Q: The target is a bacterial SnoaL-like domain-containing protein: MSFNIQTERQALKDLVDTFSNLADEKKVAEQMPLFTQDAVVNTYIGGKLVFEMKGTGEIEKVFAEYLAPFHSVYHLNGQHTVTFQDENNATAINYCLVKLVEEKEGKQTLLEHSVRYNDTYTKQNGNWLIKKRIANFMISETREIG

The starting design is an 85-residue minibinder: SEEEAEEIFIALQFRFFMFLLSVFNDGGAVEDIKDEESERRIEMFLERAERFAEEVKDDEELYEKAMKLVEIIREVLEEVRERRQ

Here is the predicted structure of the unmutated complex.
């Protein structure tokens, strides 16, 4: 097997961009194949672990509940710095700006989050998958926009 | 049923998570929550989580998860109270 670092970096970028595209469309079930079956997602706010999801079953339920109230979902991925431990294992720091809009009491409410991910990836059957994601909600703001 | 209890727990975690996100104004530190109303809401989440844990105490796996949430909420509440001293 030929290992080309630039090709593998692009595949990992495609992985996390596909994750966000599917989130914006609320296609949560389609996000689950992007994870290993035993994947872990840990969510931090203010340095504290407020959510731990173990396995795609729990991840799917939480992601669906999280996205359900929003009629507009927008994820913009930024920096994606990847480190390869070997041909089948990598880690990364990934940045994402998130905008979510819901209607509450007849008013439009915008939630904005600056999120930094610490990702662990593993390659299975030729496909890169997310094995662990630490999601750090670094900055959050809520405001009425209409 | 066990499935119904798990769904209730996920909803409780989700509501606490969304609450914490809604009170962040300036950079993500939970100890920066200074509003007395926010402290009372955290106390309400703690009571709900503790009640849920008691209701599922015979389900060892779910009880363990519920108690982890309880401890996280207790930690957040303690930090908020300490900043107000």
């Amino acid at each position: 097997m030929s290992f080309n670092i630039q090709t593998e970096r692009q595949a990992l970028k495609d992985l996390v961009d596909t994750f966000s595209n599917l989130a914006d469309e609320k296609k949560v079930a389609e996000q689950m194949p992007l994870f290993t079956q035993d994947a872990v997602v840990n969510t931090y706010i203010g340095g504290k672990l407020v959510f731990e999801m173990k396995g795609t079953g729990e991840i799917e339920k939480v992601f669906a509940e999280y996205l359900a109230p929003f009629h507009s979902v927008y994820h913009l991925n930024g920096q994606h710095t990847v480190t390869f431990q070997d041909e089948n294992n990598a880690t990364a720091i990934n940045y994402c700006l998130v905008k979510l809009v819901e209607e509450k009491e007849g008013k439009q409410t915008l939630l904005e989050h600056s999120v930094r991910y610490n990702d662990t990836y593993t390659k299975q059957n030729g496909n890169w998958l997310i094995k662990k994601r630490i999601a750090n909600f670094m900055i959050s703001e809520t405001r009425e926009i209409g | 049923s066990e499935e119904e209890a798990e769904e209730i727990f996920i909803a409780l975690q989700f509501r606490f998570f969304m609450f914490l996100l809604s009170v962040f104004n300036d950079g993500g530190a939970v100890e920066d929550i200074k509003d007395e109303e926010s402290e009372r809401r955290i106390e309400m989440f703690l009571e709900r989580a503790e009640r849920f844990a008691e209701e599922v105490k015979d389900d060892e796996e779910l009880y363990e998860k519920a108690m982890k949430l309880v401890e996280i909420i207790r930690e957040v509440l303690e930090e908020v109270r300490e900043r107000r001293q």

What is the site like?

A: Binder helix 1 lies across target strand residues, including I45, V50, F51 and F137, and a target helix carrying K61, E65 and Y66. Binder helix 3 meets target K48, L49 and V50. All structures and binding effects here are computed, with nothing measured.

Q: The first mutant has Q13E and F24E. Binder Q13 rests on target F51, and F24 on target I45, G46 and S140. What happens?

A: Predicted affinity is about the same, so the starting design remains the running best. The binder shifts: E13 touches target V50 and F51, while E24 keeps only I45. The rearrangement may compensate for the missing ring.

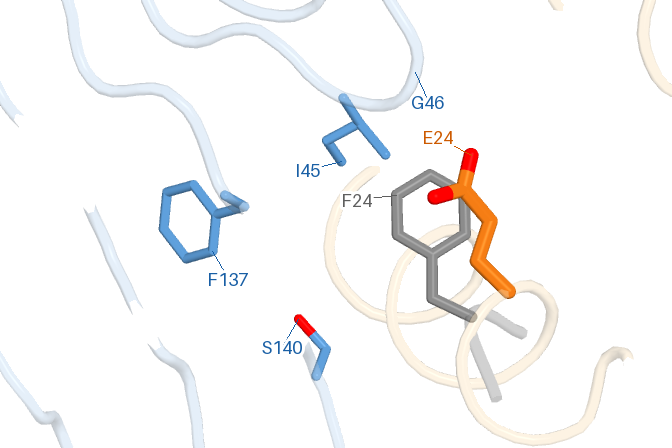
F24E near target I45, G46, F137 and S140, with the old side chain gray, the new one orange and target residues blue. Only one of the repeated predictions is pictured each time, with dashes for its possible hydrogen bonds; the description keeps to bonds found in a majority of the models.

Q: What about F17Y with S22L? Binder F17 nestles among target T43, I45, V50, F51, Y66 and F137, while S22 grazes target T142.

A: Predicted affinity is lower, and the binder cannot be placed reliably. Burying a hydroxyl in that largely nonpolar patch may be costly, though S22L could contribute.

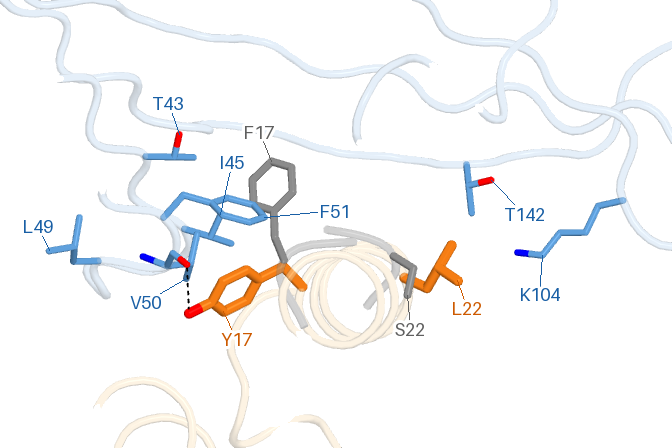
F17Y and S22L with target T43, I45, V50, F51 and T142.

Q: And K68D with V76K? Binder K68 sits near the similarly charged target K54, and V76 leans on target K48.

A: This pair lowers predicted affinity and leaves the pose uncertain. A lysine facing target K48 may add more repulsion than the aspartate relieves.

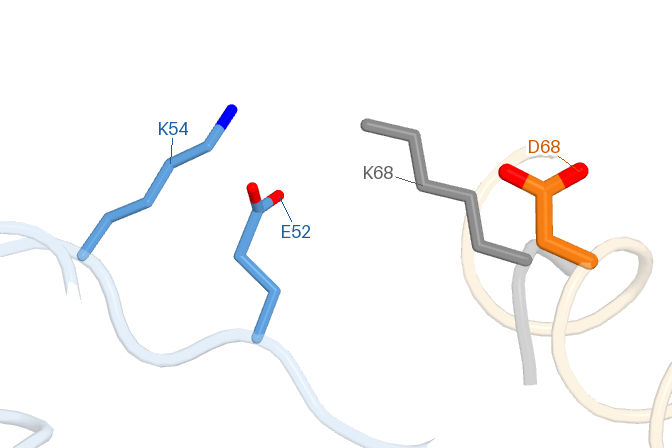
K68D beside target E52 and K54.

Q: Binder F14 contacts target E65 and Y66, and S22 skims target T142. How do F14E and S22Q fare?

A: Predicted affinity hardly moves, and neither is kept. E14 lies against target F51, E65 and Y66, Q22 stays peripheral, and helix 3 loses some packing. The ring at 14 seems dispensable.

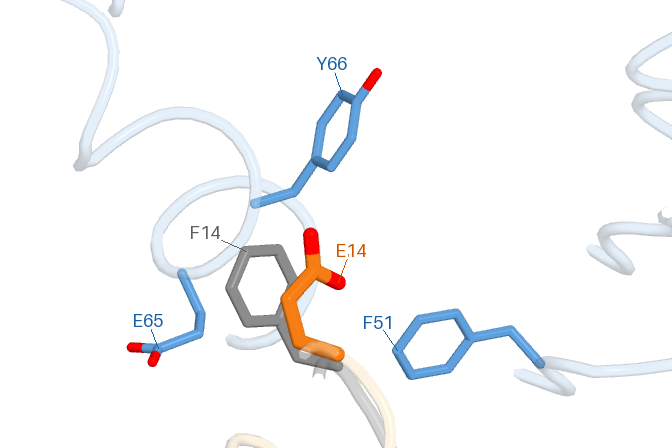
F14E against target F51, E65 and Y66.

Q: What does V76I do alone, where the valine touches target K48?

A: Predicted affinity is higher, making this the running best. I76 still meets K48, and its extra carbon may fit the lysine's nonpolar stem better. Elsewhere, binder I10 moves from target K61 to E58, F14 gains target F51, and salt bridges to target K61 and E58 disappear, so the cause may not be local.

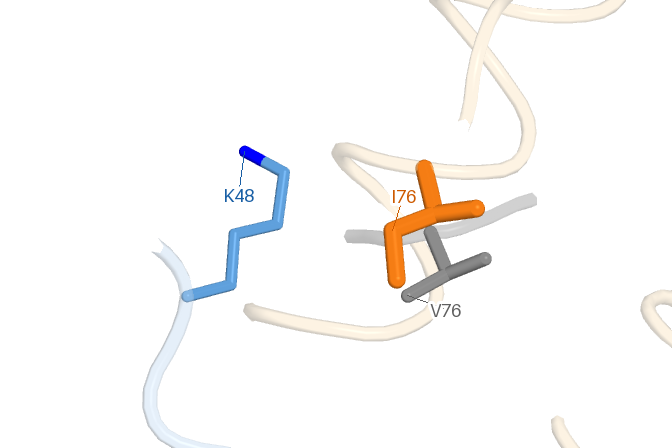
V76I next to target K48.

Q: Next come E7W, F17L and L21Y. Binder E7 brushes target K61, F17 fills its nonpolar patch, and L21 contacts target I45, H113 and F137.

A: Predicted affinity is far lower, with no dependable pose. Shrinking 17 while enlarging 21 could spoil their fit against target I45 and F137, but no single replacement can be blamed.

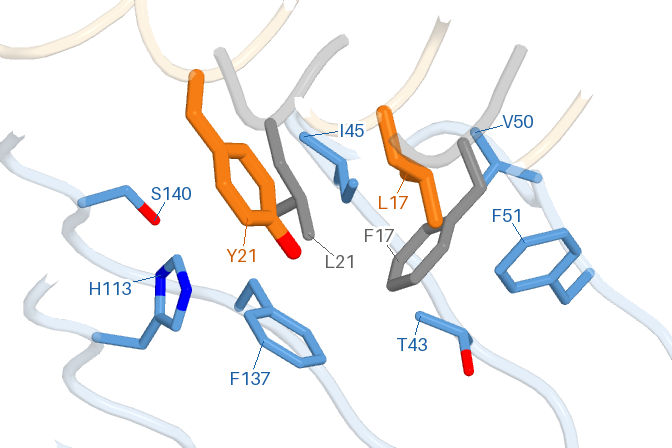
F17L and L21Y among target I45, V50, F51, H113 and F137.

Q: Binder I72 now rests against target K48. What follows from I72Y?

A: A large drop in predicted affinity. No trustworthy pose emerges to explain it, but tyrosine may be too bulky where helix 3 meets the target strand.

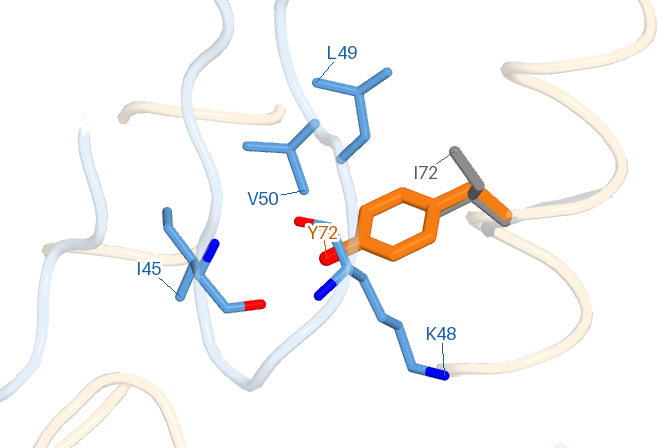
I72Y laid onto the earlier design's pose, with target I45, K48, L49 and V50.

Q: How about S1N and E6N? Neither old residue has a steady target contact in the running best.

A: Predicted affinity rises, and both carry forward. N6 hydrogen-bonds to target E58, while N1 still has no stable partner. A neutral amide may suit that acidic neighbor, although the replacements are not separated.

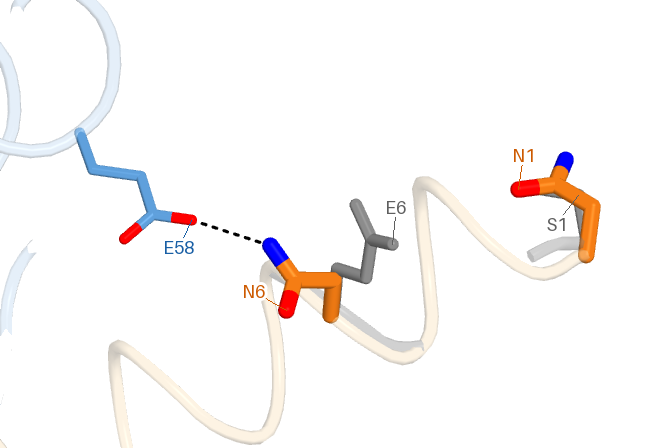
E6N and S1N, shown with target E58.

Q: Binder Q13 touches target F51, and F24 touches target I45. What do Q13N and F24W bring?

A: No appreciable change in predicted affinity, so the running best stands. N13 adds a hydrogen bond to the backbone of target V50, and W24 adds contact with target G46. Extra contacts need not mean a net gain.

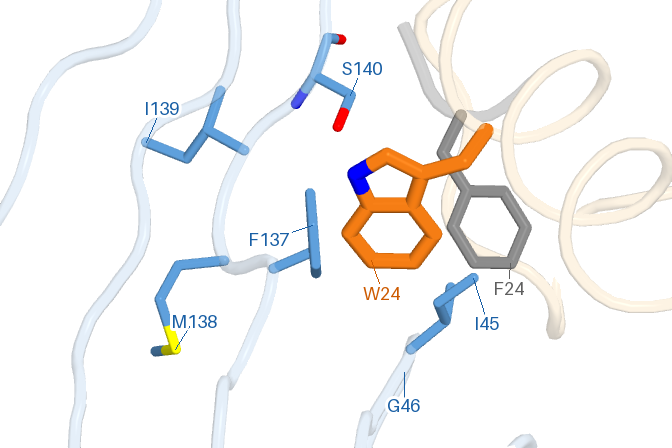
F24W near target I45, G46 and F137 through S140.

Q: And Q13V with G27V? Binder Q13 lies on target F51, while G27 just reaches target M138.

A: Predicted affinity falls steeply, and the binder's placement becomes unreliable. Valine's branching may strain the helix at 13, or there may be no room for a side chain at 27.

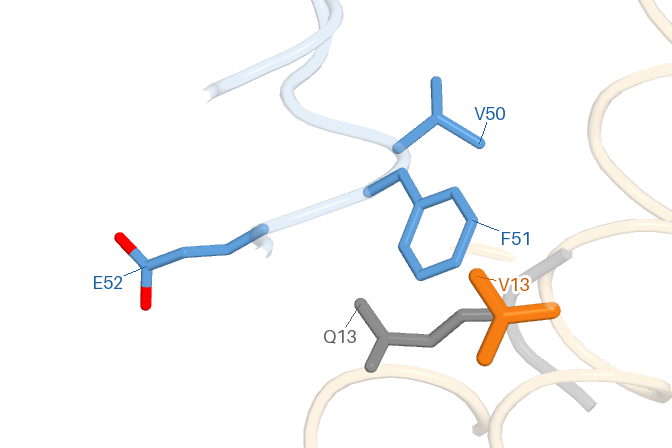
Q13V beside target V50, F51 and E52.

Q: Another mutant pairs F17Y with V30I. Binder F17 sits in its usual patch, and loop residue V30 grazes target I45, G46 and K48.

A: Here predicted affinity is far lower. Y17 keeps most of its neighbors but loses target F137. I30 settles on target I45 while binder L20 loses it, and a new hydrogen bond from binder N25 to target S140 does not rescue the design. Both F17Y mutants suggest the hydroxyl fits poorly, though neither isolates it.

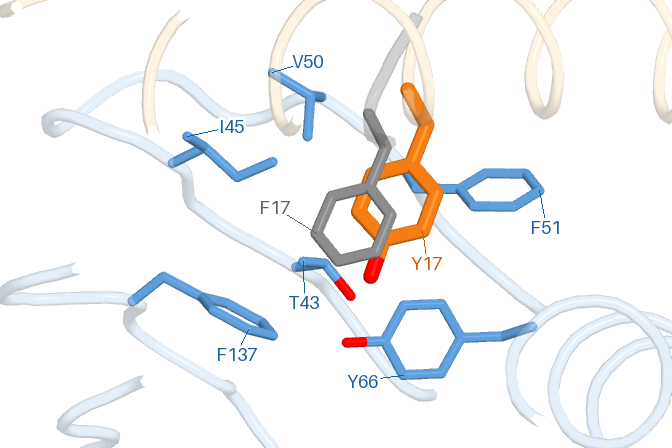
F17Y among target T43, I45, V50, F51, Y66 and F137.

Q: What of F14I, K68R and E79D? Binder F14 contacts target F51, V62, E65 and Y66, K68 has no steady partner, and E79 forms a salt bridge with target K48.

A: Together they give higher predicted affinity and join the running best. I14 keeps those contacts except Y66, R68 forms a salt bridge with target E52, and D79 both pairs with and lies against K48. Binder I10 also shifts onto target K61 and V62, and I72 onto target V50. Better charge pairing is plausible, but the credit is shared.

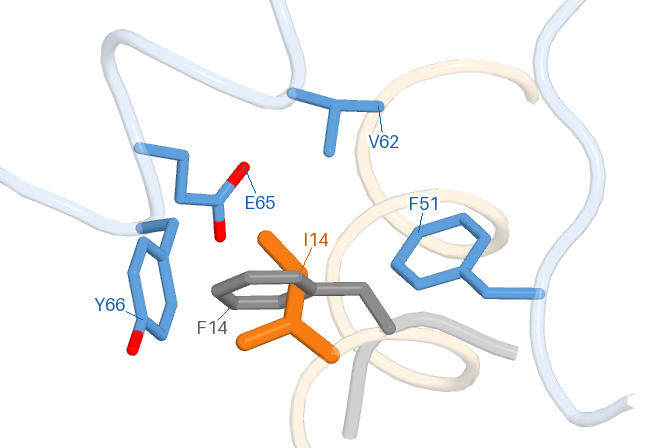
F14I with target F51, V62, E65 and Y66.

Q: Now take Q13M, F24W and I72Y. Binder Q13 meets target F51, F24 meets target I45, G46 and M138, and I72 meets target L49 and V50.

A: The mutant has much lower predicted affinity. M13 keeps F51, W24 trades M138 for target I139 and S140, and Y72 sits on target K48 and V50. Binder F17 loses target F51, and the R68 salt bridge breaks. I72Y is the likeliest cause, given its effect alone.

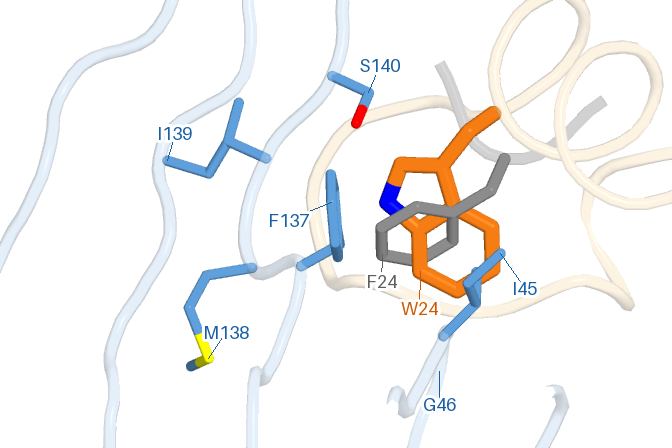
F24W alongside target I45, G46, M138, I139 and S140.

Q: What happens with F24N and N25K? Binder F24 covers target I45, G46 and M138, and N25 touches target S140.

A: Predicted affinity stays level, and neither is adopted. N24 retains only I45, while K25 makes a backbone-to-backbone hydrogen bond with S140, perhaps offsetting the lost packing.

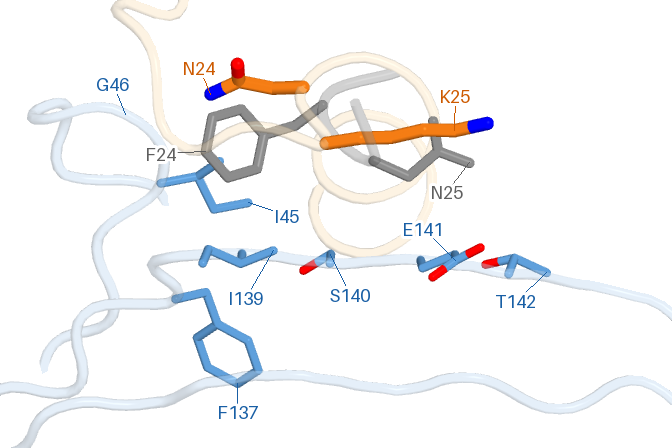
F24N and N25K near target I45, G46, I139 and S140.

Q: And M18L with N25D, where binder M18 rests on target Y66 and N25 on target S140?

A: Predicted affinity drops sharply. L18 still touches Y66, but D25 scarcely reaches S140. Those small contact changes do not explain so large a loss; the added charge or leucine's shape may matter.

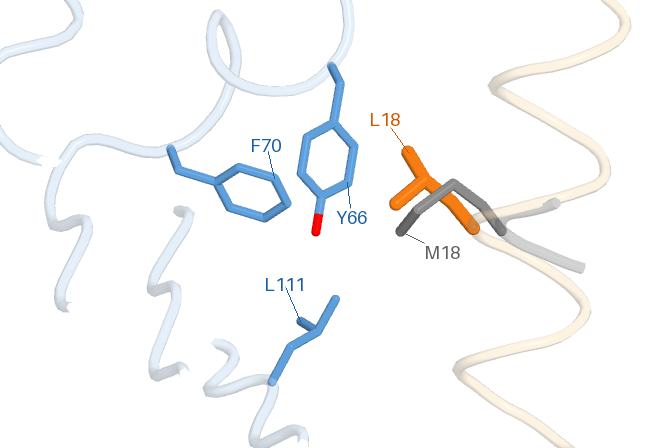
M18L with target Y66, F70 and L111.

Q: Binder I76 now only skims target K48, L49 and V50. How does I76Y do?

A: Predicted affinity is lower. Y76 hydrogen-bonds to the backbone of target I45 and K48 and presses against K48 and V50, while binder F24 loses target G46. Accommodating the ring may cost more than its contacts return.

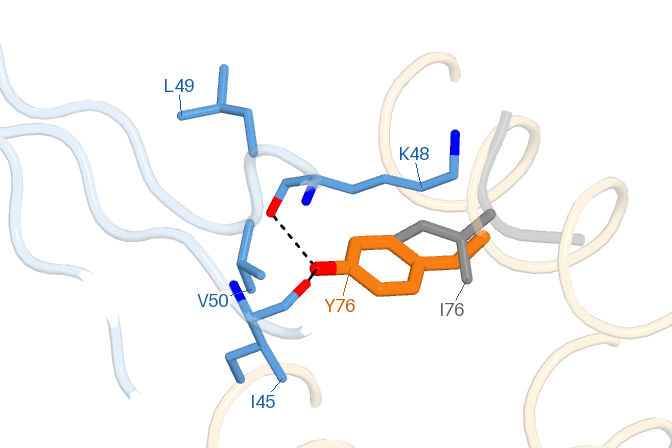
I76Y against target I45, K48, L49 and V50.

Q: Consider I10M, F24V and N25D. Binder I10 touches target K61 and V62, F24 touches target I45, G46 and M138, and N25 touches target S140.

A: That combination leaves predicted affinity far lower. M10 contacts target F51, E58 and V62, V24 keeps only I45, and D25 nearly loses S140. Binder G28 gains a backbone hydrogen bond to target G46, but binder D26 approaches the acidic target E141. With N25D in two large losses, extra negative charge here looks unfavorable, though it is never tested alone.

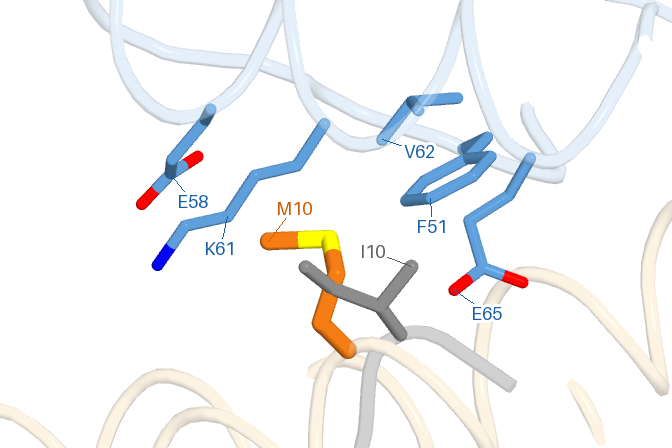
I10M among target F51, E58, K61, V62 and E65.

Q: What about N6E and L20I? Binder N6 currently lacks a stable contact, and L20 lies on target I45 and V50.

A: Predicted affinity is higher, and this becomes the running best. The restored E6 lies against target K61 and forms a salt bridge with it, while I20 keeps I45 and V50. Either the charge pair or isoleucine's shape could help. Position 6 has now changed in both directions in improved mutants, so its preference may depend on context.

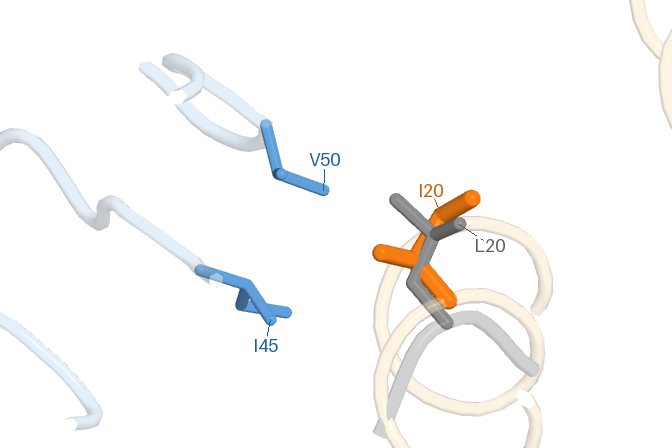
L20I beside target I45 and V50.

Q: And Q13R with I14M? Binder Q13 contacts target F51, and I14 contacts target F51, E65 and Y66.

A: Predicted affinity is essentially unchanged, so the running best stays. R13 keeps F51 and adds a salt bridge to target E58 and a hydrogen bond to the backbone of target E52. M14 loses F51 and binder E6 loses its packing against target K61, which may cancel those gains.

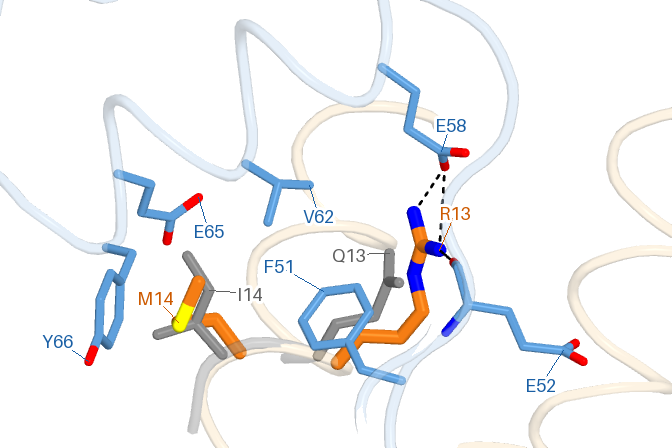
I14M and Q13R with target F51, E52, E58, E65 and Y66.

Q: Which design is best overall?

A: The one carrying S1N, F14I, L20I, K68R, V76I and E79D: NEEEAEEIFIALQIRFFMFILSVFNDGGAVEDIKDEESERRIEMFLERAERFAEEVKDDEELYEKAMRLVEIIREILEDVRERRQ

Its predicted affinity is far higher than the starting design's, and its interface is modelled with confidence.

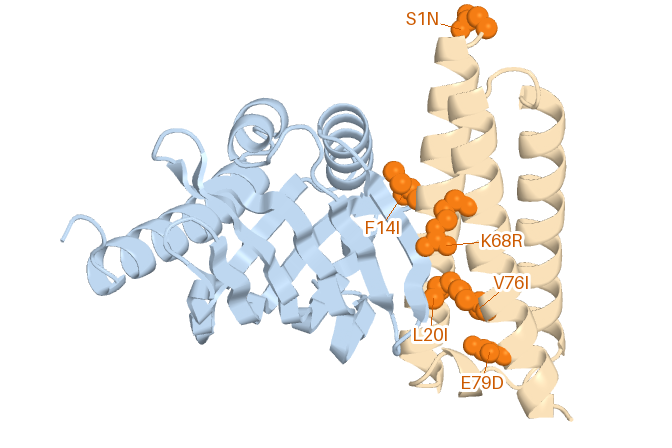
The final complex, with the target pale blue, the binder pale orange and side chains that differ from the start as orange spheres.

Q: So what does this target want from a binder?

A: The predictions favor a nonpolar face on helix 1. Binder F17, I20 and L21 cover the target patch around I45, V50 and F137, while binder I10, I14 and M18 meet the target helix. Phenylalanine is the safest choice at 17, since every mutant replacing it does worse, albeit with other replacements present. Positions 14 and 24 are more forgiving and can accept polar side chains.

On helix 3, the predictions favor isoleucine at 72 and 76. Complementary charges line the edge, with binder E6, K65, R68 and D79 facing target K61, E58, E52 and K48, respectively.

The clearest thing to avoid is tyrosine at 72 or 76, as each alone lowers predicted affinity. Combined replacements also cast doubt on aspartate at 25, lysine at 76 and the pair of valines at 13 and 27.